Side-chain replacements in a nanobody against an XRE family regulator

The surface this nanobody covers lies mostly along a helix near the N-terminus of its target, an XRE family transcriptional regulator from Pseudonocardiaceae. Nonpolar and polar side chains mingle along the helix, and neighboring loops border the site. All structures and effects described here come from computer prediction and may not match real binding.

Target sequence: MPEPIFEAAAILGARIRARRQELKLSQEQLDGRTGVHWSYLGQVERGLRNPSLRNLLRLADGLEIDLAELVRELPAPPADEGENGPERRPRRV

Starting nanobody: DVQLQASGGGSVQAGGSLRLSCVASQNIDRFVAMGWYRQVPGSQRERVALIVEKFTFYAGSVEGRFTISRDNAKNSIYLQMNNLKPEDSAVYYCRATRRSAYWGQGTQVTVSS

The predicted pose of the binder on its target:
């Protein structure tokens, strides 16, 4: 079973899932409200995705909640080890 | 000012079990996440288990063998570790998160073959 990509993604996903369940919505019903595909939403809820601000705003609207409540107190993710120095890849020598 | 006290480490034979405990100095309802991490010398600290509200998350290497739980009345989280393997030997740390991270002192787990 894949694990969350970072702690904040797990927290965000859990908050989205909890709110969706509080509203008694299926992932397909939330898809219908937001245009965020239900399979992608499932991955977001499990902390497997880093959703865009656009997707977060759509989700917050469909969940009838301020985005601030979904992102409150999230911890900073760790440095991206896959992109250590290379966001600025040196030119080849 | 948050303090976390981890305990319950020790030595055990492969296949055995241990239960780690972590007691917080404050009401754990205030944290947005709590979890367990482990570290072997020379490696980065890795996430083992995380609990957020009623949802739990595990590293693939421990899923099915380890269980994280929370007892709000005792301001504690636990890690039940079953079917332990030599690869599980590490220093285990509890962590609590509310914007900032708070770490407990490590507790050594040693699994001999």
């Amino acid at each position: 079973m894949p694990e969350p990509i970072f702690e904040a993604a797990a927290i965000l996903g859990a908050r989205i899932r909890a709110r969706r369940q509080e509203l008694k919505l299926s992932q397909e019903q939330l898809d219908g409200r937001t245009g965020v595909h239900w399979s992608y939403l499932g991955q977001v809820e499990r902390g497997l995705r880093n959703p865009s601000l656009r997707n977060l705003l759509r989700l917050a609207d469909g969940l009838e909640i301020d985005l601030a409540e979904l992102v409150r107190e999230l911890p900073a993710p760790p440095a991206d080890e896959g992109e250590n120095g290379p966001e600025r890849r040196p030119r080849r020598v | 000012d948050v303090q976390l006290q981890a305990s319950g480490g020790g030595s055990v034979q492969a296949g055995g079990s241990l239960r780690l405990s972590c007691v917080a100095s404050q009401n754990i309802d205030r944290f947005v996440a709590m979890g367990w991490y482990r570290q072997v010398p020379g490696s980065q600290r890795e996430r083992v288990a995380l609990i957020v509200e009623k949802f739990t998350f595990y590293a693939g290497s421990v899923e099915g063998r380890f269980t994280i739980s929370r007892d709000n009345a005792k301001n504690s989280i636990y890690l039940q570790m079953n079917n332990l393997k030599p690869e599980d030997s590490a220093v285990y740390y509890c962590r609590a998160t509310r914007r900032s991270a708070y770490w407990g002192q490590g507790t050594q787990v040693t699994v001999s073959s």

Numbering is sequential along each chain, with no antibody scheme. Every replacement is in the nanobody, and each design is compared with the template, the best sequence so far.

1. Is binding impaired by L to M at position 50 together with F to D at position 57, both in CDR2? Prediction: Yes, it is impaired. L50 rests against target E7, and F57 against target P4, A10 and R46. M50 only grazes E7 and A10, and D57 only P4. Despite new salt bridges elsewhere, looser packing probably costs more, though neither replacement can be blamed alone.

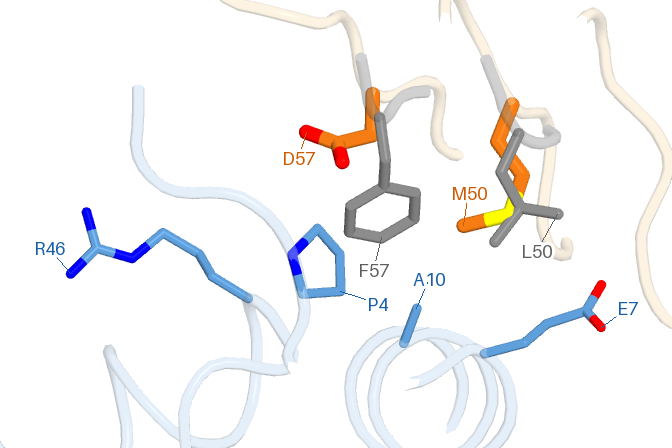
L to M at position 50 and F to D at position 57 near target P4, E7, A10 and R46, with old side chains gray, new ones orange and target residues blue. Each close-up shows one of several predicted models, with close polar atoms joined by dashes; a bond that most other predictions lack is treated as absent in the text.

2. Would the variant with V to I at position 52 and F to R at position 57 bind less well than the template? Prediction: Yes, less well. In CDR2, I52 adds target A10 to valine's contacts with I11 and A14. R57 lies against target M1 and P4 and hydrogen bonds to the backbone of P2 and R46, but gives up the ring's packing on A10 and R46. That loss may matter, although the two effects cannot be separated.

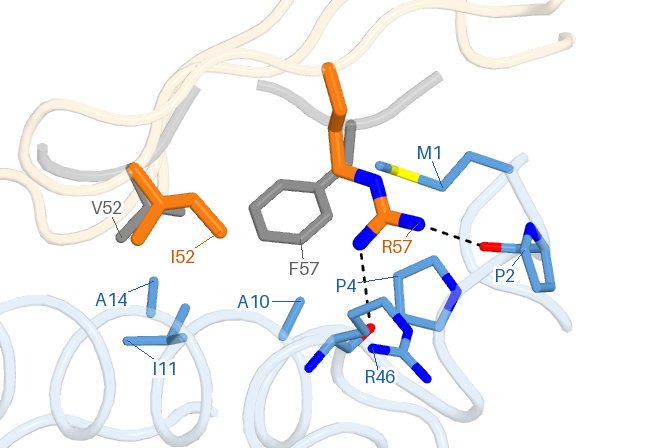
V to I at position 52 and F to R at position 57, with target P4, A10, I11, A14 and R46.

3. Identify the impact on binding strength of A to F at position 33, in CDR1. Prediction: Binding strength decreases sharply. A33 sits against target I11, whereas the variant has no reliable placement on the target. A space that suits a methyl group probably cannot hold a ring.

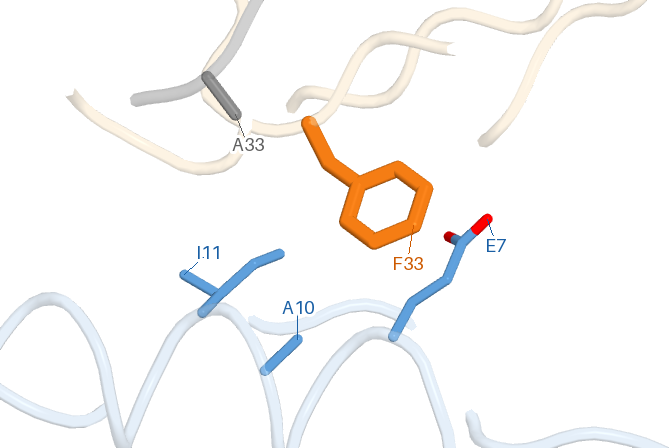
A to F at position 33, with target E7, A10 and I11.

4. Should F to I at position 57 be avoided? Prediction: Yes, binding drops. Isoleucine keeps target P4 but loses A10 and R46, and the binder's L50 comes away from target E7. The binder's E53 gains helix contacts, yet a short, branched side chain seems a poor substitute for the broad ring.

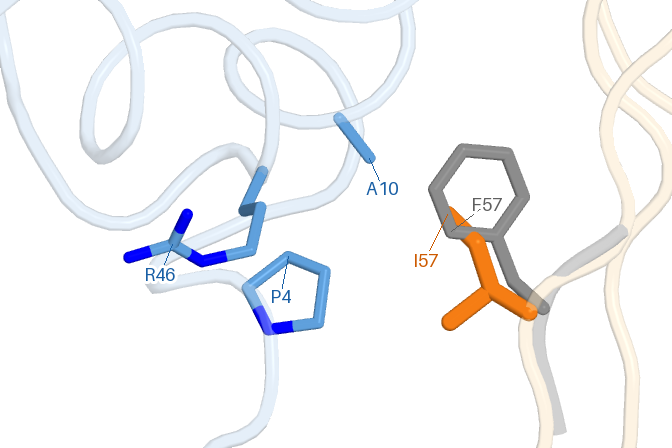
F to I at position 57, with target P4, A10 and R46.

5. Is binding stronger or weaker with A to G at position 101, in CDR3? Prediction: Stronger. Neither residue touches the target consistently, so contacts do not explain the gain. Glycine's backbone freedom may help the loop settle. This design becomes the template.

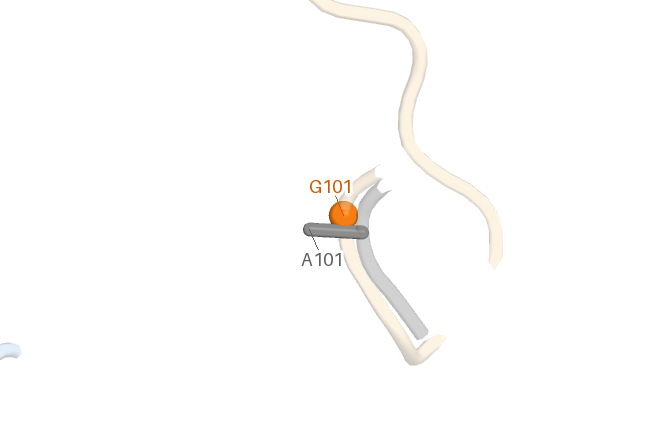
A to G at position 101, with no target residue near enough to draw.

6. Good or bad for binding: V to P at position 32, in CDR1, with R to G at position 95, in CDR3? Prediction: Very bad. P32 keeps valine's contact with target I11 but loses E73, and G95 cannot replace arginine's salt bridge to target E7. The binder shifts, and its Y37 now hydrogen bonds to E7. Losing the charge pair is a plausible cause, but proline's rigidity may also contribute.

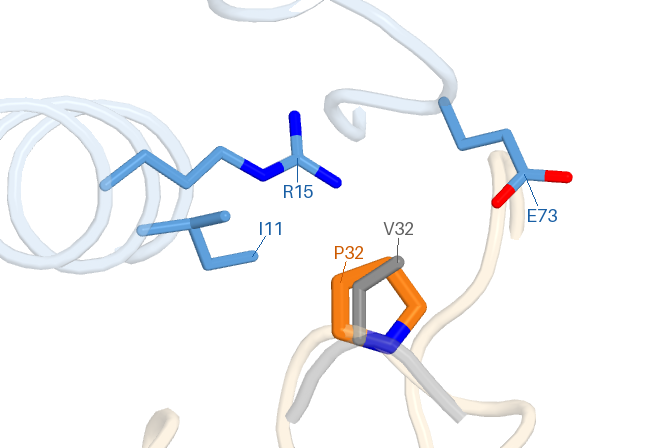
V to P at position 32, with target I11, R15 and E73.

7. Is binding impaired by F to L at position 55, in CDR2? Prediction: Yes, severely. F55 spreads over target A14, R17, A18 and Q21, while leucine reaches only A14 and R17. The binder's F57 also loses target A14. This stretch of helix appears to need a wide, flat side chain.

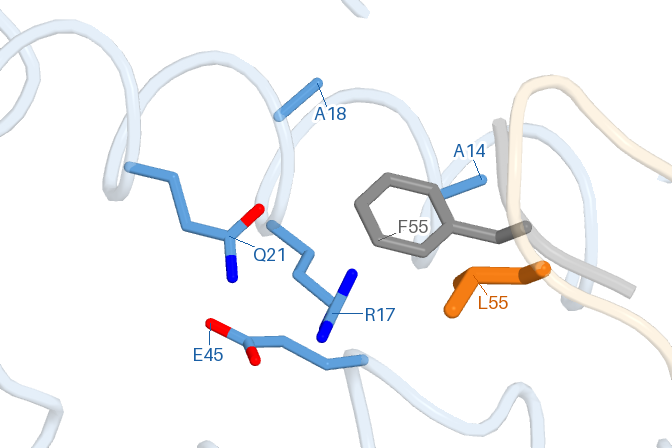
F to L at position 55, with target A14, R17, A18 and Q21.

8. Would the variant with F to R at position 57 and R to Y at position 98, in CDR3, bind less well than the template? Prediction: Yes, far less well. In the template, F57 covers target P4, A10, A14 and R46, and R98 forms a salt bridge with target E73. The variant yields no dependable bound arrangement. Removing both supports may be too much, but their shares are unknown.

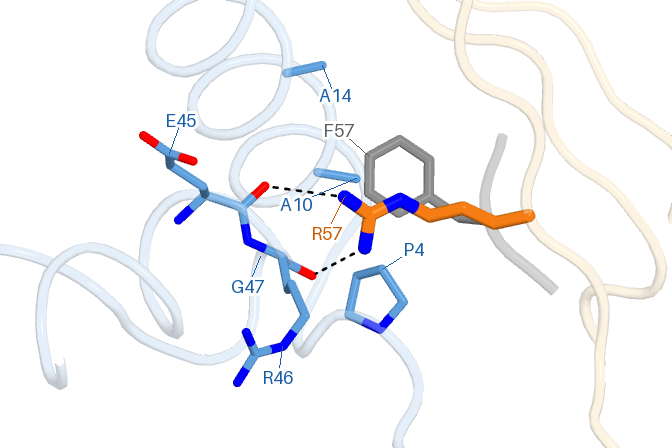
F to R at position 57, with target P4, A10, A14 and R46.

9. Identify the impact on binding strength of F to Y at position 57. Prediction: Binding strength decreases. Tyrosine retains target P4 and A10 but loses A14 and R46. Its only addition is a hydroxyl, which may nudge the ring out of a close fit.

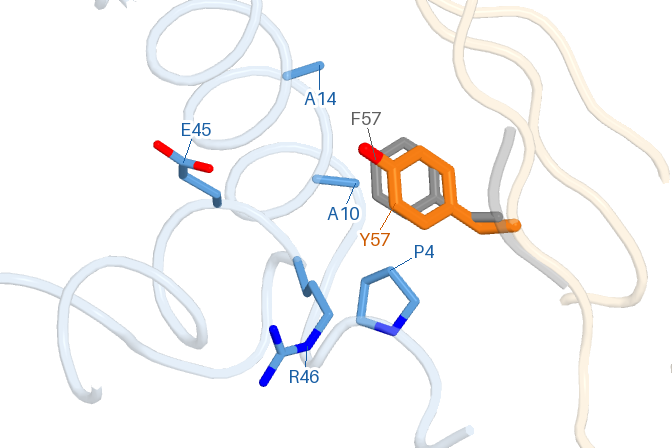
F to Y at position 57, with target P4, A10, A14 and R46.

10. Should F to L at position 57 be avoided? Prediction: Yes, binding drops. Leucine merely brushes target P4 and A10 and misses A14 and R46. As with isoleucine, the binder's L50 leaves target E7 while its E53 gains helix contacts. Being nonpolar is apparently not enough without the ring's shape.

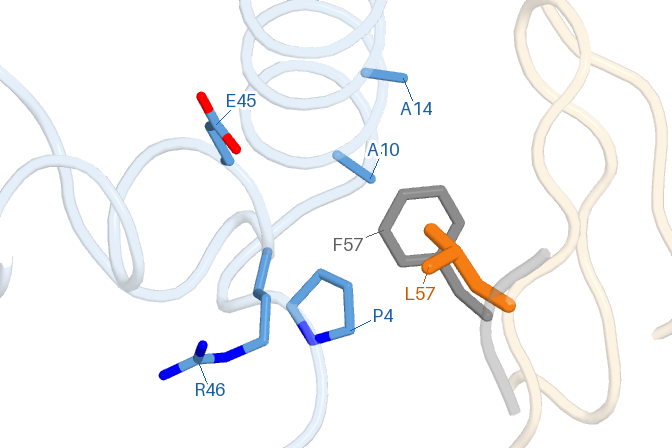
F to L at position 57, with target P4, A10, A14 and R46.

11. Is binding stronger or weaker with R to H at position 98? Prediction: Weaker. Histidine still lies against target E73, but a hydrogen bond takes the place of the salt bridge. Shorter and mostly uncharged at neutral pH, it is probably a poorer partner for the carboxylate.

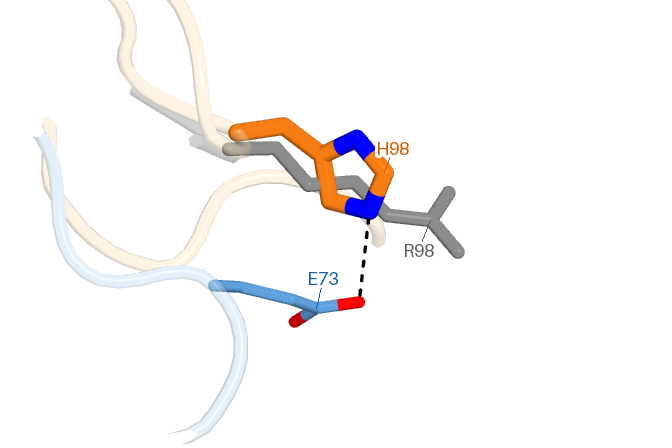
R to H at position 98, with target E73.

12. Good or bad for binding: K to R at position 54, in CDR2, with T to L at position 97, in CDR3? Prediction: Good. R54 preserves the hydrogen bond to target Q21. L97 gives up threonine's hydrogen bond to target E7 but stays against E7 and P75. Meanwhile, E7 gains a hydrogen bond from the binder's Y37 and a salt bridge from its R47, both in the framework. These new partners may outweigh the lost bond and F57's lost contact with target A14, though neither replacement earns the credit alone. Both enter the template.

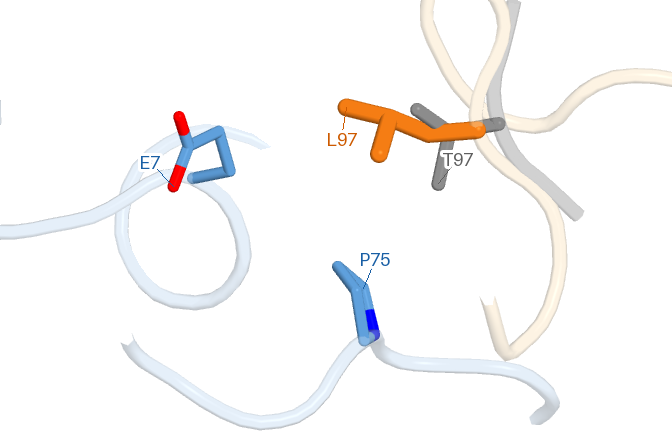
T to L at position 97, with target E7 and P75.

13. Is binding impaired by F to I at position 55? Prediction: Yes, it is impaired. Of the ring's contacts with target A14, R17 and A18, isoleucine keeps only A14, and the binder's R54 loses its hydrogen bond to target Q21. Like leucine, it seems too small to span this surface.

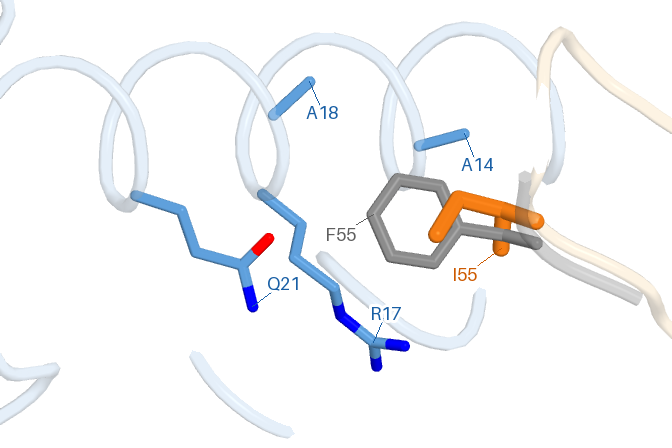
F to I at position 55, with target A14, R17, A18 and Q21.

14. Would the variant with L to K at position 50 bind less well than the template? Prediction: Yes, far less well. L50 nestles against target E7, and with lysine no convincing complex emerges. A positive charge beside a glutamate looks attractive, but E7 already pairs with the binder's R47 and R95, and lysine may be hard to bury there.

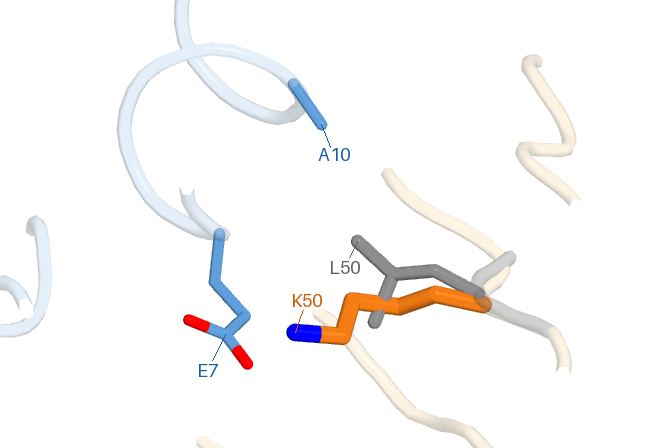
L to K at position 50, overlaid on the template's pose, with target E7 and A10.

15. Identify the impact on binding strength of L to F at position 50. Prediction: Binding strength decreases greatly. The ring keeps target E7 and adds A10, and the binder's R95 presses closer to E7. However, the binder's R47 loses both its packing and its salt bridge with E7. The extra bulk probably disrupts the arrangement around that glutamate.

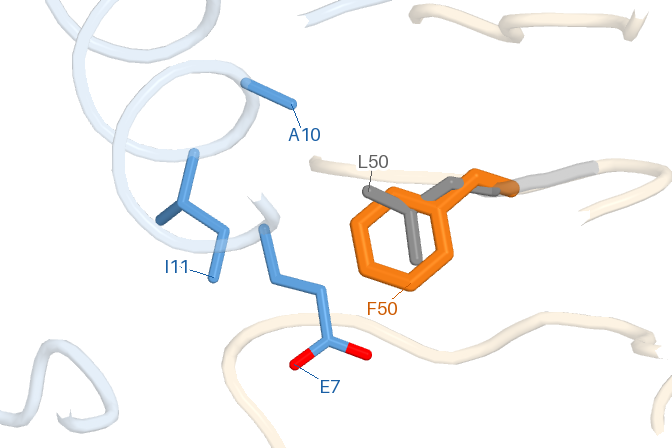
L to F at position 50, with target E7, A10 and I11.

16. Should E to L at position 53, in CDR2, be avoided? Prediction: No, it boosts binding. E53 only skims target R15 and A18, whereas leucine settles against A14 and R15. Arginine has a hydrocarbon stem as well as a charged tip, and leucine likely benefits from covering that stem and the neighboring alanine. This design becomes the template.

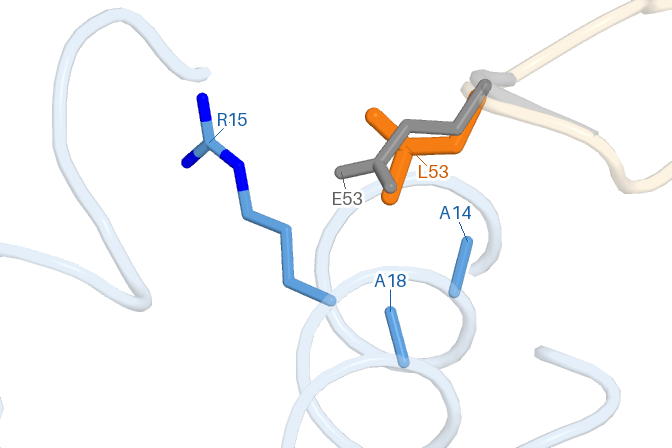
E to L at position 53, with target A14, R15 and A18.

17. Is binding stronger or weaker with A to K at position 59, in CDR2? Prediction: Neither; about equal. Lysine turns a glancing contact with target E3 into closer packing but forms no salt bridge. Touching this loop residue seems to add little, and the template keeps A59.

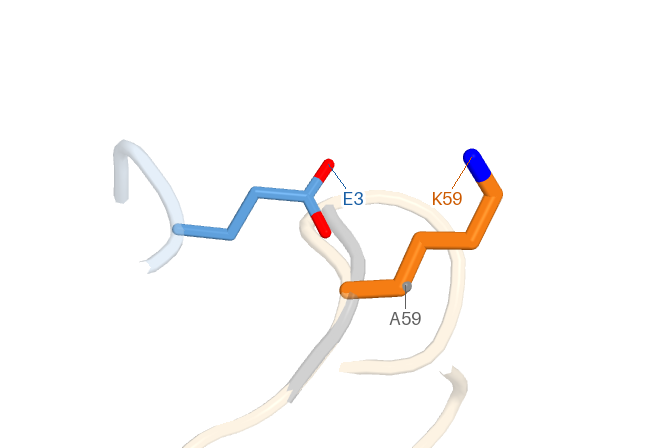
A to K at position 59, with target E3.

18. Good or bad for binding: F to Y at position 57, now in the updated template? Prediction: Bad. Tyrosine again holds target P4 and A10 and lets go of R46. The repeat suggests that the hydroxyl fits poorly in either background.

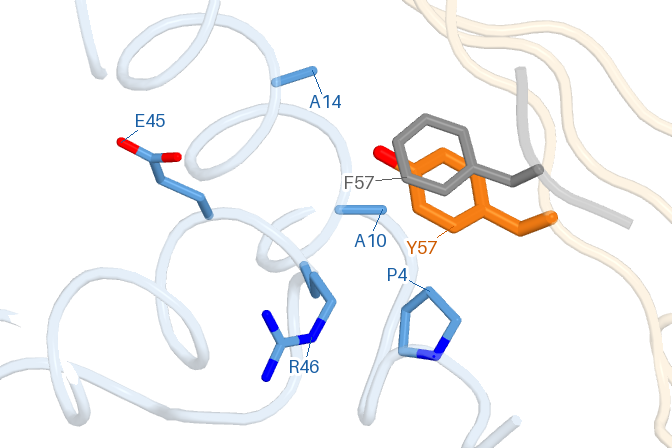
F to Y at position 57, with target P4, A10 and R46.

19. Is binding impaired by R to K at both positions 98 and 99, in CDR3? Prediction: Yes, it is impaired. K98 retains the packing and salt bridge with target E73, while K99 keeps the backbone-to-backbone hydrogen bond to E73 and adds packing there. These contacts do not account for the decline. Arginine's broader charged group may grip better, but neither replacement is tested alone.

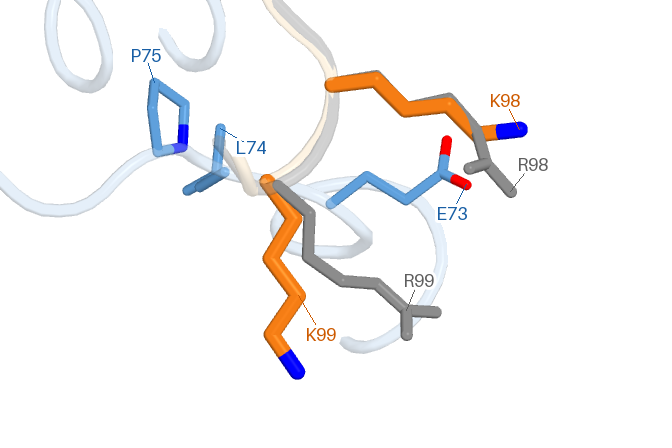
R to K at positions 98 and 99, with target E73, L74 and P75.

The best design overall is design 16, which carries E to L at position 53, K to R at position 54, T to L at position 97 and A to G at position 101. It is predicted to bind far better than the starting nanobody, and its interface is modelled with confidence.

Final nanobody: DVQLQASGGGSVQAGGSLRLSCVASQNIDRFVAMGWYRQVPGSQRERVALIVLRFTFYAGSVEGRFTISRDNAKNSIYLQMNNLKPEDSAVYYCRALRRSGYWGQGTQVTVSS

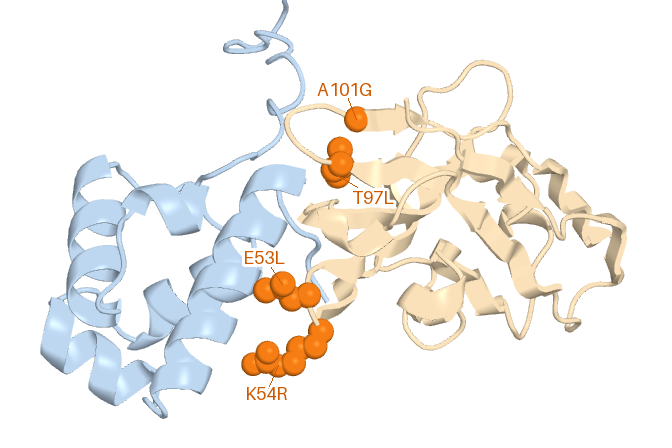
The whole final complex, with the target pale blue, the binder pale orange and side chains that differ from the start as orange spheres.

On this target, the predictions favor closely fitted nonpolar side chains along the helix. The binder's V32, small A33 and V52 cover target I11, while leucine at position 53 covers A14 and R15. Phenylalanine is preferred at position 55, over target A14, R17 and A18, and at position 57, against P4, A10 and R46.

The favored design also supplies partners for the target's polar groups. Target E7 is held by the binder's Y37, R47 and R95, with leucines at positions 50 and 97 alongside. Target E73 takes a salt bridge from arginine at position 98 and a backbone hydrogen bond from position 99, and target Q21 hydrogen bonds to position 54. Glycine is favored at position 101, without steady contact.

The predictions argue against a bulky ring at position 33, lysine or phenylalanine at position 50, smaller aliphatic residues at positions 55 and 57, and even tyrosine at position 57. They also disfavor histidine at position 98, paired lysines at positions 98 and 99, and proline at position 32 combined with glycine at position 95.